The binder studied here covered a surface of a DUF302 domain-containing protein from Alphaproteobacteria, where helices met strands and a short loop, and where charged, polar and hydrophobic side chains lay close together. The binder was a nanobody (VHH). Structures and outcomes alike came from prediction rather than measurement, so any effect on binding is at best a plausible guess.

Target sequence: MKSGGMVIIKSDATYNDTVFRLNEALEMHEIVPMAWIDHAELARAAGLSLRPLLLVVFGNPSVGTPLMRTRPALGIDLPLKLLVWEAEDSVWIGYNEMAWLAARHRLPNDRPELAAMRNAIQSVASQTAGERVRQ

Starting nanobody: QVQLVESGGGLVQPGGSLRLSCAASGSVPSIYMAGWYRQAPGEQRESVASMFGSTIIYYADSVKGRFTISRDNAKNTVALQMNSLKPEDTAVYYCHAMAKEGGRRRHYWGQGTQVTVSS

Predicted structure:
Amino acid sequence: MKSGGMVIIKSDATYNDTVFRLNEALEMHEIVPMAWIDHAELARAAGLSLRPLLLVVFGNPSVGTPLMRTRPALGIDLPLKLLVWEAEDSVWIGYNEMAWLAARHRLPNDRPELAAMRNAIQSVASQTAGERVRQ
Amino acid sequence: QVQLVESGGGLVQPGGSLRLSCAASGSVPSIYMAGWYRQAPGEQRESVASMFGSTIIYYADSVKGRFTISRDNAKNTVALQMNSLKPEDTAVYYCHAMAKEGGRRRHYWGQGTQVTVSS
């Protein structure tokens, strides 16, 4: 499912189990999370409530740096990010479409770095949602 | 470098309780996940309970409702309260942590503590 330049996938597991699948998926792809932002925990610390909402930031400088060298403003959208949230009785996973990012920053569509990023985040998101990982 | 030391294992009767504790020493500010694994003889090591950050908790289906993971950040410890123990919970239990070090994922394991549930 796509919404405003994002891919949105329904998870077949609870929020907590989905987050642990994300960790497994990143480990399988040898991707180290660079940062994570637990928006619900931040809200609670500020005296507010928010349903579970976690942003995980990850990337590979070898892939992103060549693109940012020619388009520094792309740095506002890299490293890649994956969002996990609970809404109503469902758990969702979202990430930015690479085609949307490329168009936003006027990147040539044939950059191998774009294909690498698309393949990585698509695989991570699919595994996190509960889809079988293709070998 | 993080060093993990477990304690609290032992022999207990079915239905009993044990509390495992794991103390982390060293300075690795990027520990983002900590938890417990177990391994019975002839079996693969399996995740029992894990904590991502401070509030996101996973339990294996076989232990849900019986085991509780908790963390004391002031003492840099993680604990596993194990209630209603069954013979199938018999295993060596390992403390585990994941940390980010210099852009690399690092796994840290304790040496393990034996839990035996037997009449």
């Amino acid at each position: 499912m796509k919404s405003g330049g994002m891919v949105i996938i329904k998870s077949d597991a609870t929020y907590n189990d989905t987050v642990f699948r994300l960790n497994e998926a990143l480990e399988m792809h040898e991707i180290v999370p660079m940062a994570w932002i637990d928006h619900a925990e931040l809200a609670r610390a500020a005296g507010l409530s928010l349903r579970p909402l976690l942003l995980v930031v990850f990337g590979n400088p070898s892939v992103g740096t060549p693109l940012m060298r020619t388009r520094p403003a792309l740095g506002i959208d890299l490293p890649l990010k994956l969002l996990v949230w609970e809404a109503e009785d469902s758990v969702w996973i979202g990430y930015n479409e690479m085609a949307w990012l490329a168009a936003r920053h006027r990147l040539p569509n044939d950059r191998p770095e774009l294909a690498a990023m698309r393949n990585a985040i698509q695989s991570v998101a699919s595994q996190t949602a509960g889809e079988r990982v293709r070998q | 470098q993080v060093q993990l030391v477990e304690s609290g294992g032992g022999l207990v009767q079915p239905g009993g309780s044990l509390r495992l504790s794991c103390a982390a020493s060293g300075s690795v500010p990027s520990i983002y996940m900590a938890g417990w694994y177990r391994q019975a003889p002839g079996e693969q090591r399996e995740s029992v309970a894990s904590m991502f950050g401070s509030t996101i908790i996973y339990y294996a289906d076989s232990v849900k409702g019986r085991f509780t993971i908790s963390r004391d950040n002031a003492k840099n410890t993680v604990a596993l309260q194990m209630n209603s123990l069954k013979p199938e919970d018999t295993a060596v239990y390992y403390c585990h942590a994941m940390a980010k070090e210099g852009g690399r994922r690092r796994h840290y394991w304790g040496q393990g503590t034996q839990v035996t549930v037997s009449s």

Residues are numbered sequentially along each chain, not by an antibody scheme. All mutations were in the nanobody, and each candidate was compared with the parent sequence, the best design up to that point.

## Candidate 1: F52→Y and Y58→P

The starting nanobody had no reliable pose, so no contacts could be assigned to F52 or Y58, both in CDR2. Changing them to tyrosine and proline was inferior by the score. The placement remained uncertain, leaving no structural explanation.

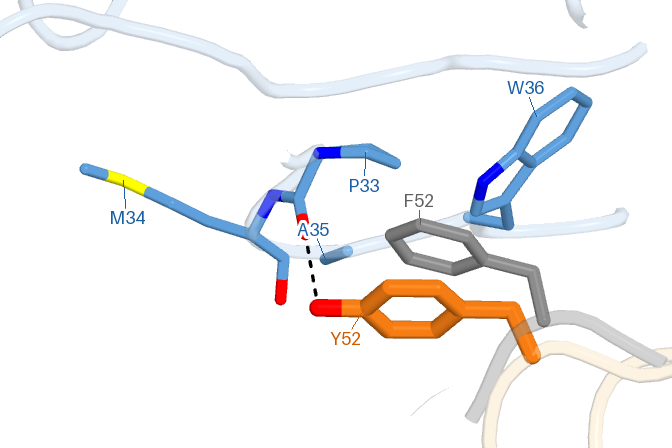
F52→Y near target P33, M34, A35 and W36, with the old binder overlaid on the new pose, the old side chain gray, the new one orange and target residues blue. The close-ups each come from a single predicted structure, whose polar contacts are dashed; some don't hold up in repeat predictions, and the text doesn't count them.

## Candidate 2: Y32→T and Y58→L

Y32 in CDR1 and Y58, neither with known partners, gave way to smaller, nonaromatic residues. This candidate was also inferior by the score. It found no dependable pose either, and the starting sequence was kept.

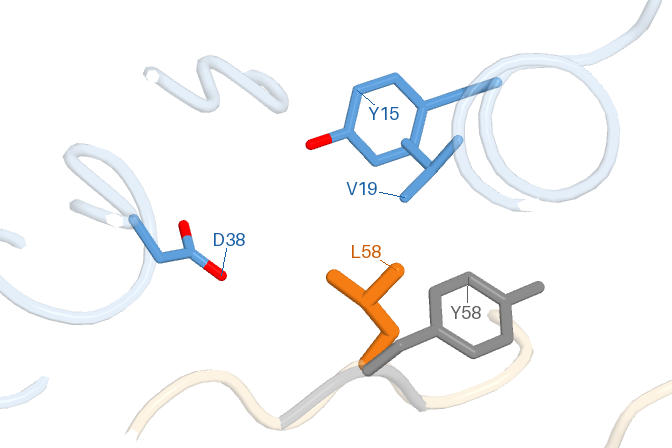
Y58→L near target Y15, V19 and D38, with the old binder overlaid on the new pose.

## Candidate 3: P29→V and R105→L

P29 in CDR1 and R105 in CDR3, whose contacts were likewise undefined, became valine and leucine. The result was superior by the score and became the parent sequence. A pose emerged in which L105 rested against target P33, M34 and A35, while V29 had no consistent partner. Leucine plausibly suited this nonpolar stretch better than a charged arginine, although V29 may have helped by reshaping its loop.

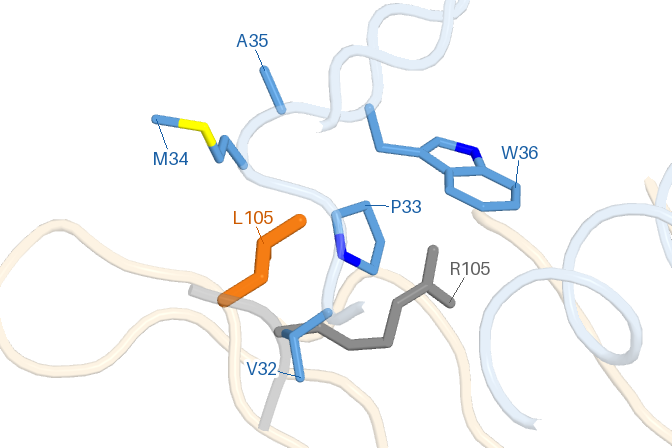
R105→L beside target V32 through W36, with the old binder overlaid on the new pose.

## Candidate 4: M98→Q and L105→Y

In CDR3, M98 lay against target P33 and W36, and L105 against target P33, M34 and A35. The candidate with glutamine and tyrosine here was superior by the score, and both mutations were carried forward.

Q98 still touched P33 and added hydrogen bonds to target N23, E27 and W36, whereas Y105 contacted only A35. Elsewhere, binder Y32 gained packing and a hydrogen bond with target D38, and binder H96 met target E27. Glutamine is nearly as long as methionine but ends in an amide that both donates and accepts hydrogen bonds. That probably suited these polar neighbors, though the two mutations were not tested separately.

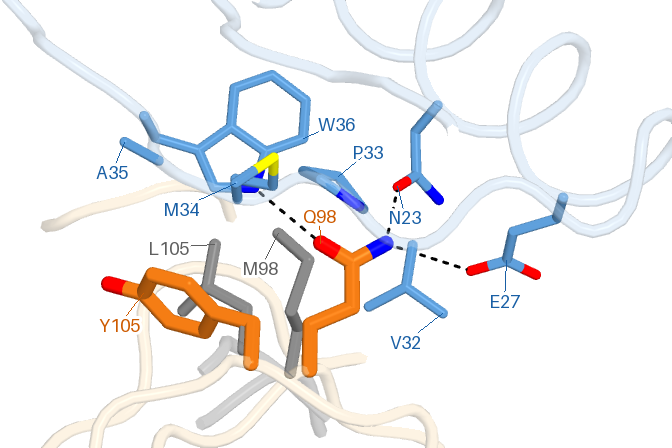
M98→Q and L105→Y among target N23, E27 and V32 through W36.

## Candidate 5: I56→L and Y105→F

I56 in CDR2 nestled against target Y15, N16 and V19, and Y105 against target A35. Both substitutions were conservative. By the score, the candidate was far inferior, and its pose became unreliable. Either the branching of isoleucine or the hydroxyl of tyrosine may have mattered.

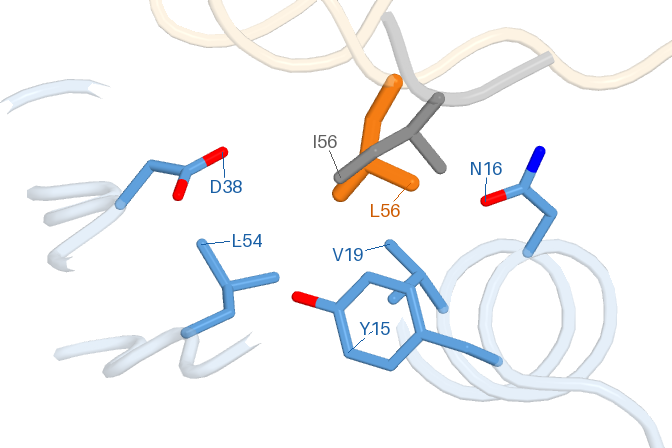
I56→L with target Y15, N16, V19, D38 and L54.

## Candidate 6: I57→T and Y58→S

The backbone of I57 hydrogen-bonded to target N16, and Y58 leaned on target F20. Two small hydroxyl-bearing residues in their place proved inferior by the score. Both contacts survived, but the nanobody shifted, losing the hydrogen bonds from its Y32 to target D38 and from its framework Y37 to target E24. Serine probably covered F20 less well than an aromatic ring had.

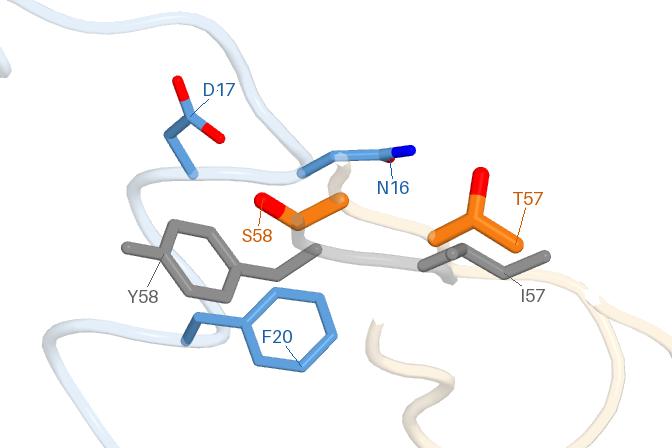
I57→T and Y58→S beside target N16, D17 and F20.

## Candidate 7: F52→H and G53→E

F52 sat among target V19, F20, N23 and W36, while G53 just grazed target E41. With histidine and glutamate, the design was far inferior by the score and had no trustworthy pose. A more polar ring in a largely hydrophobic site and an acid near E41 were both possible causes.

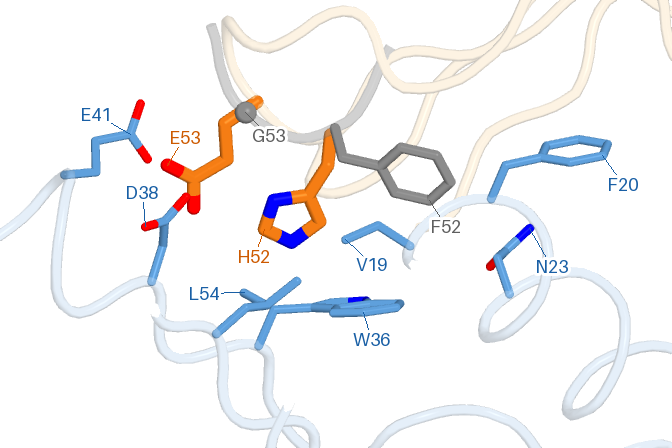
F52→H and G53→E laid onto the parent's pose, with target V19, F20, N23, W36 and E41.

## Candidate 8: G53→R

Here G53, at the edge of target E41, alone became arginine. The score marked this as far inferior. R53 formed a salt bridge with E41, but the pose moved and binder Y32 and Y37 lost their hydrogen bonds to target D38 and E24. The long side chain seemingly could be accommodated only by displacing the nanobody.

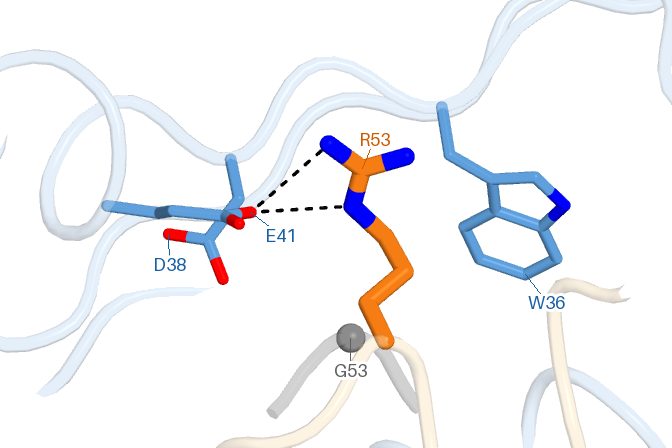
G53→R near target W36, D38 and E41.

## Candidate 9: I57→N and R106→I

I57 held target N16 through its backbone, and R106 in CDR3 only brushed target V32. Their replacement left the design about level by the score, and the parent sequence stayed. N57 kept the backbone bond, which needs no particular side chain, and I106 had no stable contact. Binder Y105 gained a backbone bond with target P33, while Y32 left target D38 and F52 left target W36, so gains and losses may have canceled.

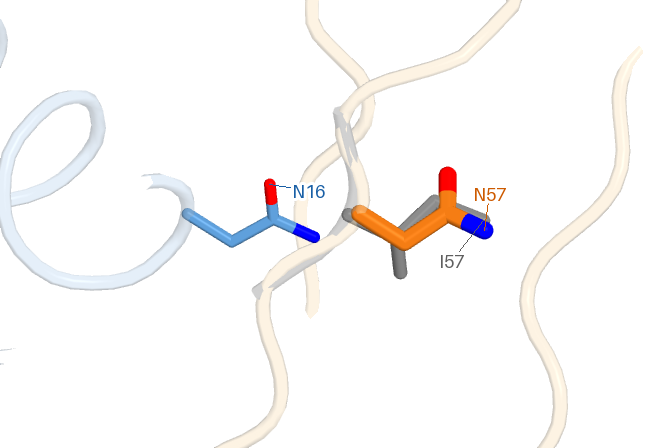
I57→N beside target N16.

## Candidate 10: G53→Q

G53, with its faint contact to target E41, was exchanged for uncharged glutamine. This was inferior by the score. Q53 packed against target W36 and bonded to its backbone, but the hydrogen bonds from binder Y32 to target D38 and from H96 to target E27 disappeared. Even a neutral side chain appeared to cost more than it added.

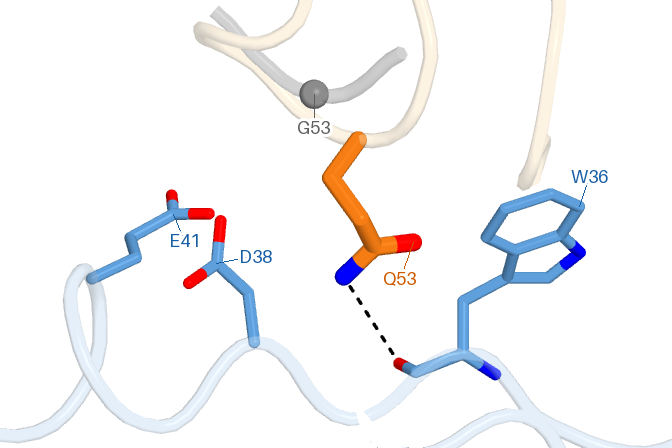
G53→Q near target W36, D38 and E41.

## Candidate 11: F52→N and Y58→D

F52 and Y58 both touched target F20, and F52 also reached V19, N23 and W36. Swapping them for asparagine and aspartate gave a candidate far inferior by the score. No convincing pose remained, presumably because short polar groups could not replace two rings on this hydrophobic patch.

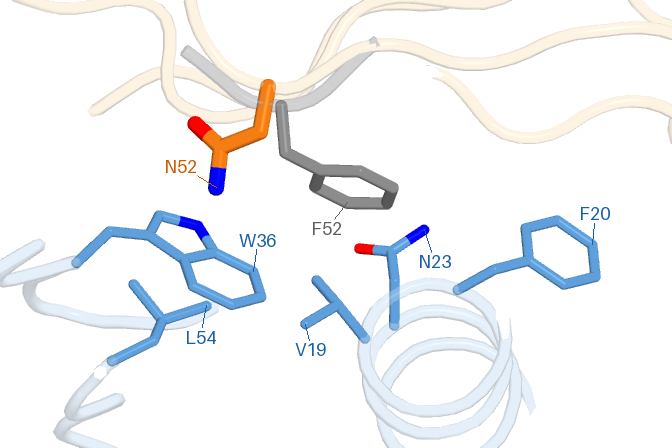
F52→N laid onto the parent's pose, with target V19, F20, N23, W36 and L54.

## Candidate 12: I57→T and Y58→E

I57, backbone-bonded to target N16, again became threonine, while Y58, on target F20, became glutamate. By the score, the outcome was far inferior. Both contacts persisted, but the pose shifted much as in candidate 6, and E58 lay close to target D17. Since the two candidates differed only at position 58, repulsion between these acids was a likely reason for the larger drop.

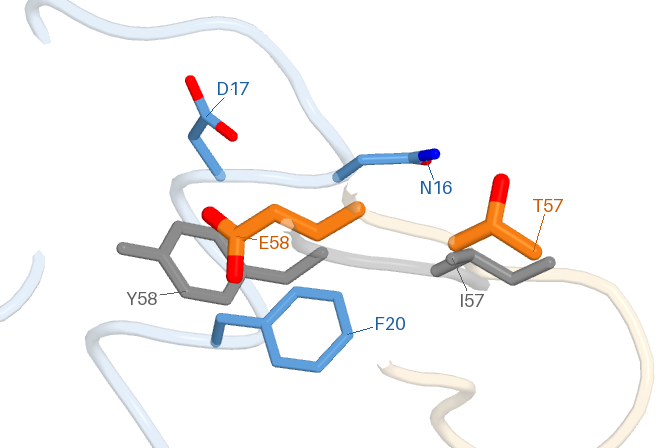
I57→T and Y58→E beside target N16, D17 and F20.

## Candidate 13: M33→K and Y105→E

Binder M33 in CDR1 contacted target N23, and Y105 contacted target A35. Making both charged was far inferior by the score. In a displaced pose, K33 only skimmed target F20, N23 and E24, while E105 touched target V32 and approached E27. Lost packing and like-charge repulsion could each have contributed.

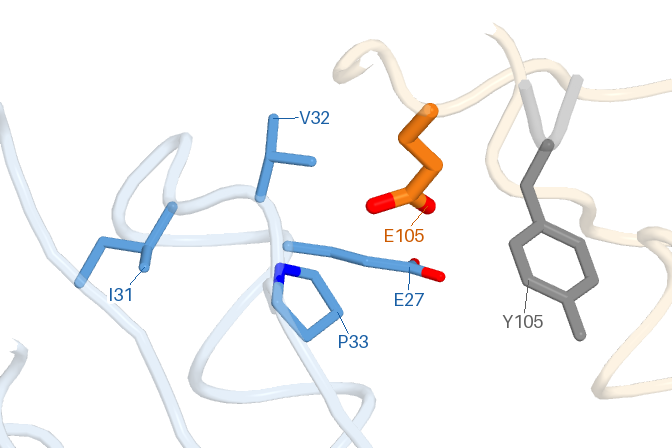
Y105→E near target E27, I31, V32 and P33, with the old binder overlaid on the new pose.

## Candidate 14: G53→K

Lysine replaced G53, which had scarcely reached target E41. The candidate came out far inferior by the score. As with arginine, a salt bridge to E41 came with a shifted pose and the loss of hydrogen bonds to target D38 and E24. Together with the glutamine result, this suggested that the position needed glycine's smallness or backbone freedom.

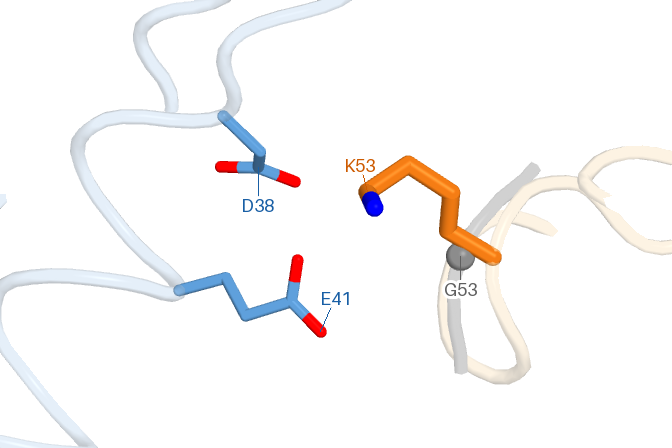
G53→K near target D38 and E41.

## Candidate 15: Y58→N

Y58, resting on target F20, was mutated to asparagine with no accompanying change. That was far inferior by the score. N58 still touched F20 and hydrogen-bonded to target D17, yet binder Y32 and Y37 lost their bonds to target D38 and E24. This single mutation showed that tyrosine mattered here, probably through its broad ring.

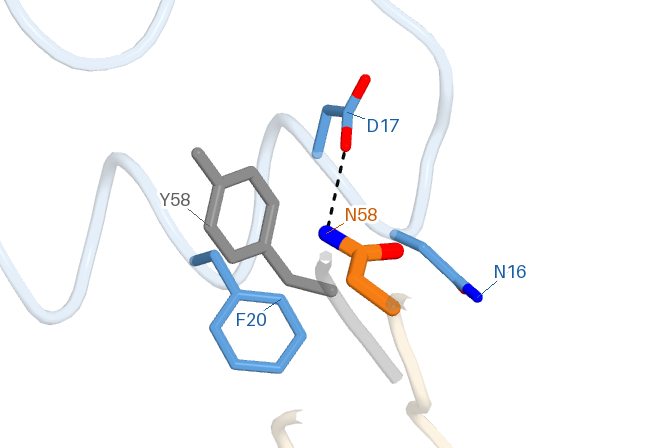
Y58→N beside target N16, D17 and F20.

## Candidate 16: I57→P and Y105→F

I57 made its backbone bond to target N16, and Y105 touched target A35. The proline and phenylalanine pair was far inferior by the score, with no credible pose. Proline lacks a backbone NH and restricts the chain, which could have broken the N16 bond. However, Y105→F had also been present in candidate 5, so it remained a suspect.

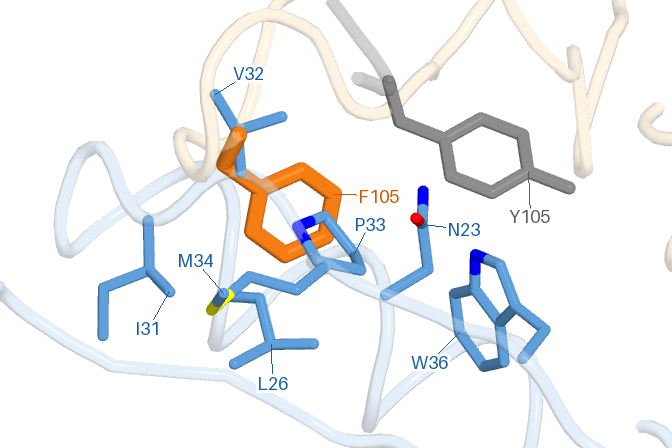
Y105→F laid onto the parent's pose, with target N23, L26, I31 through M34 and W36.

## Candidate 17: S54→D

Binder S54 in CDR2 hydrogen-bonded to target E41 through both backbone and side chain. Aspartate in its place was superior by the score and was kept. D54 had no lasting target contact, and the packing of binder Y32 on target D38 and of Y105 on target A35 was lost. The contacts did not explain the gain.

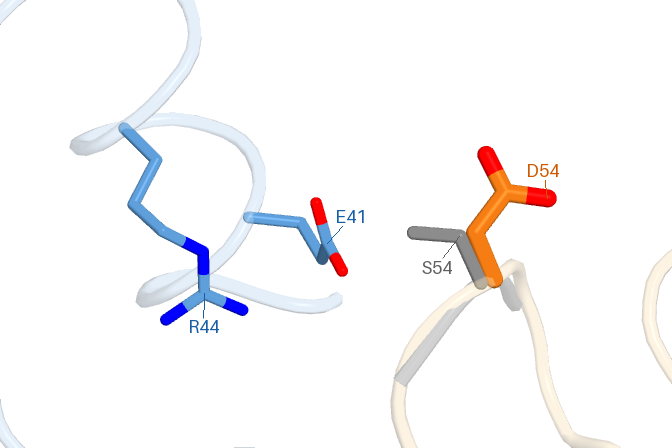
S54→D near target E41 and R44.

## What the predictions favored

The best design was candidate 17, carrying P29→V, M98→Q, R105→Y and S54→D. It was far superior to the start by the score, with a predicted interface of moderate confidence.

Final nanobody: QVQLVESGGGLVQPGGSLRLSCAASGSVVSIYMAGWYRQAPGEQRESVASMFGDTIIYYADSVKGRFTISRDNAKNTVALQMNSLKPEDTAVYYCHAQAKEGGRYRHYWGQGTQVTVSS

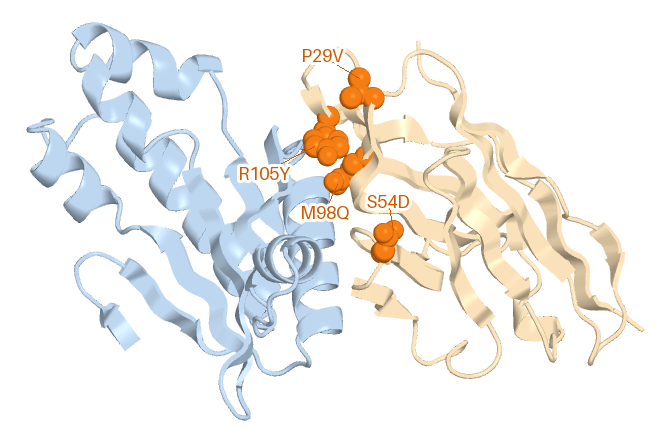
The whole final complex, with the target pale blue, the nanobody pale orange and side chains that differ from the start as orange spheres.

The predictions favored aromatic and hydrophobic cover for the target's helical face. Binder F52 lay on V19, F20, N23 and W36, Y58 on D17 and F20, and I56 on Y15, N16 and V19. Binder S47 added contact with F20, and Y32 with W36. Position 57 bonded to target N16 through its backbone and seemed more tolerant of side-chain change, with proline the doubtful case.

Next to this patch, the models favored neutral hydrogen-bonding side chains. Binder Q98 linked target N23, E27 and W36, H96 bonded to E27, and Y37 to E24, while H107 packed against E27 and V32. Tyrosine remained the best-supported choice at binder position 105, although it was not among the final contacts.

The predictions argued against long side chains at binder position 53, small polar replacements for F52 or Y58, and acids facing target D17 or E27. A new salt bridge or hydrogen bond did not ensure better predicted binding, particularly when existing contacts were lost to make it.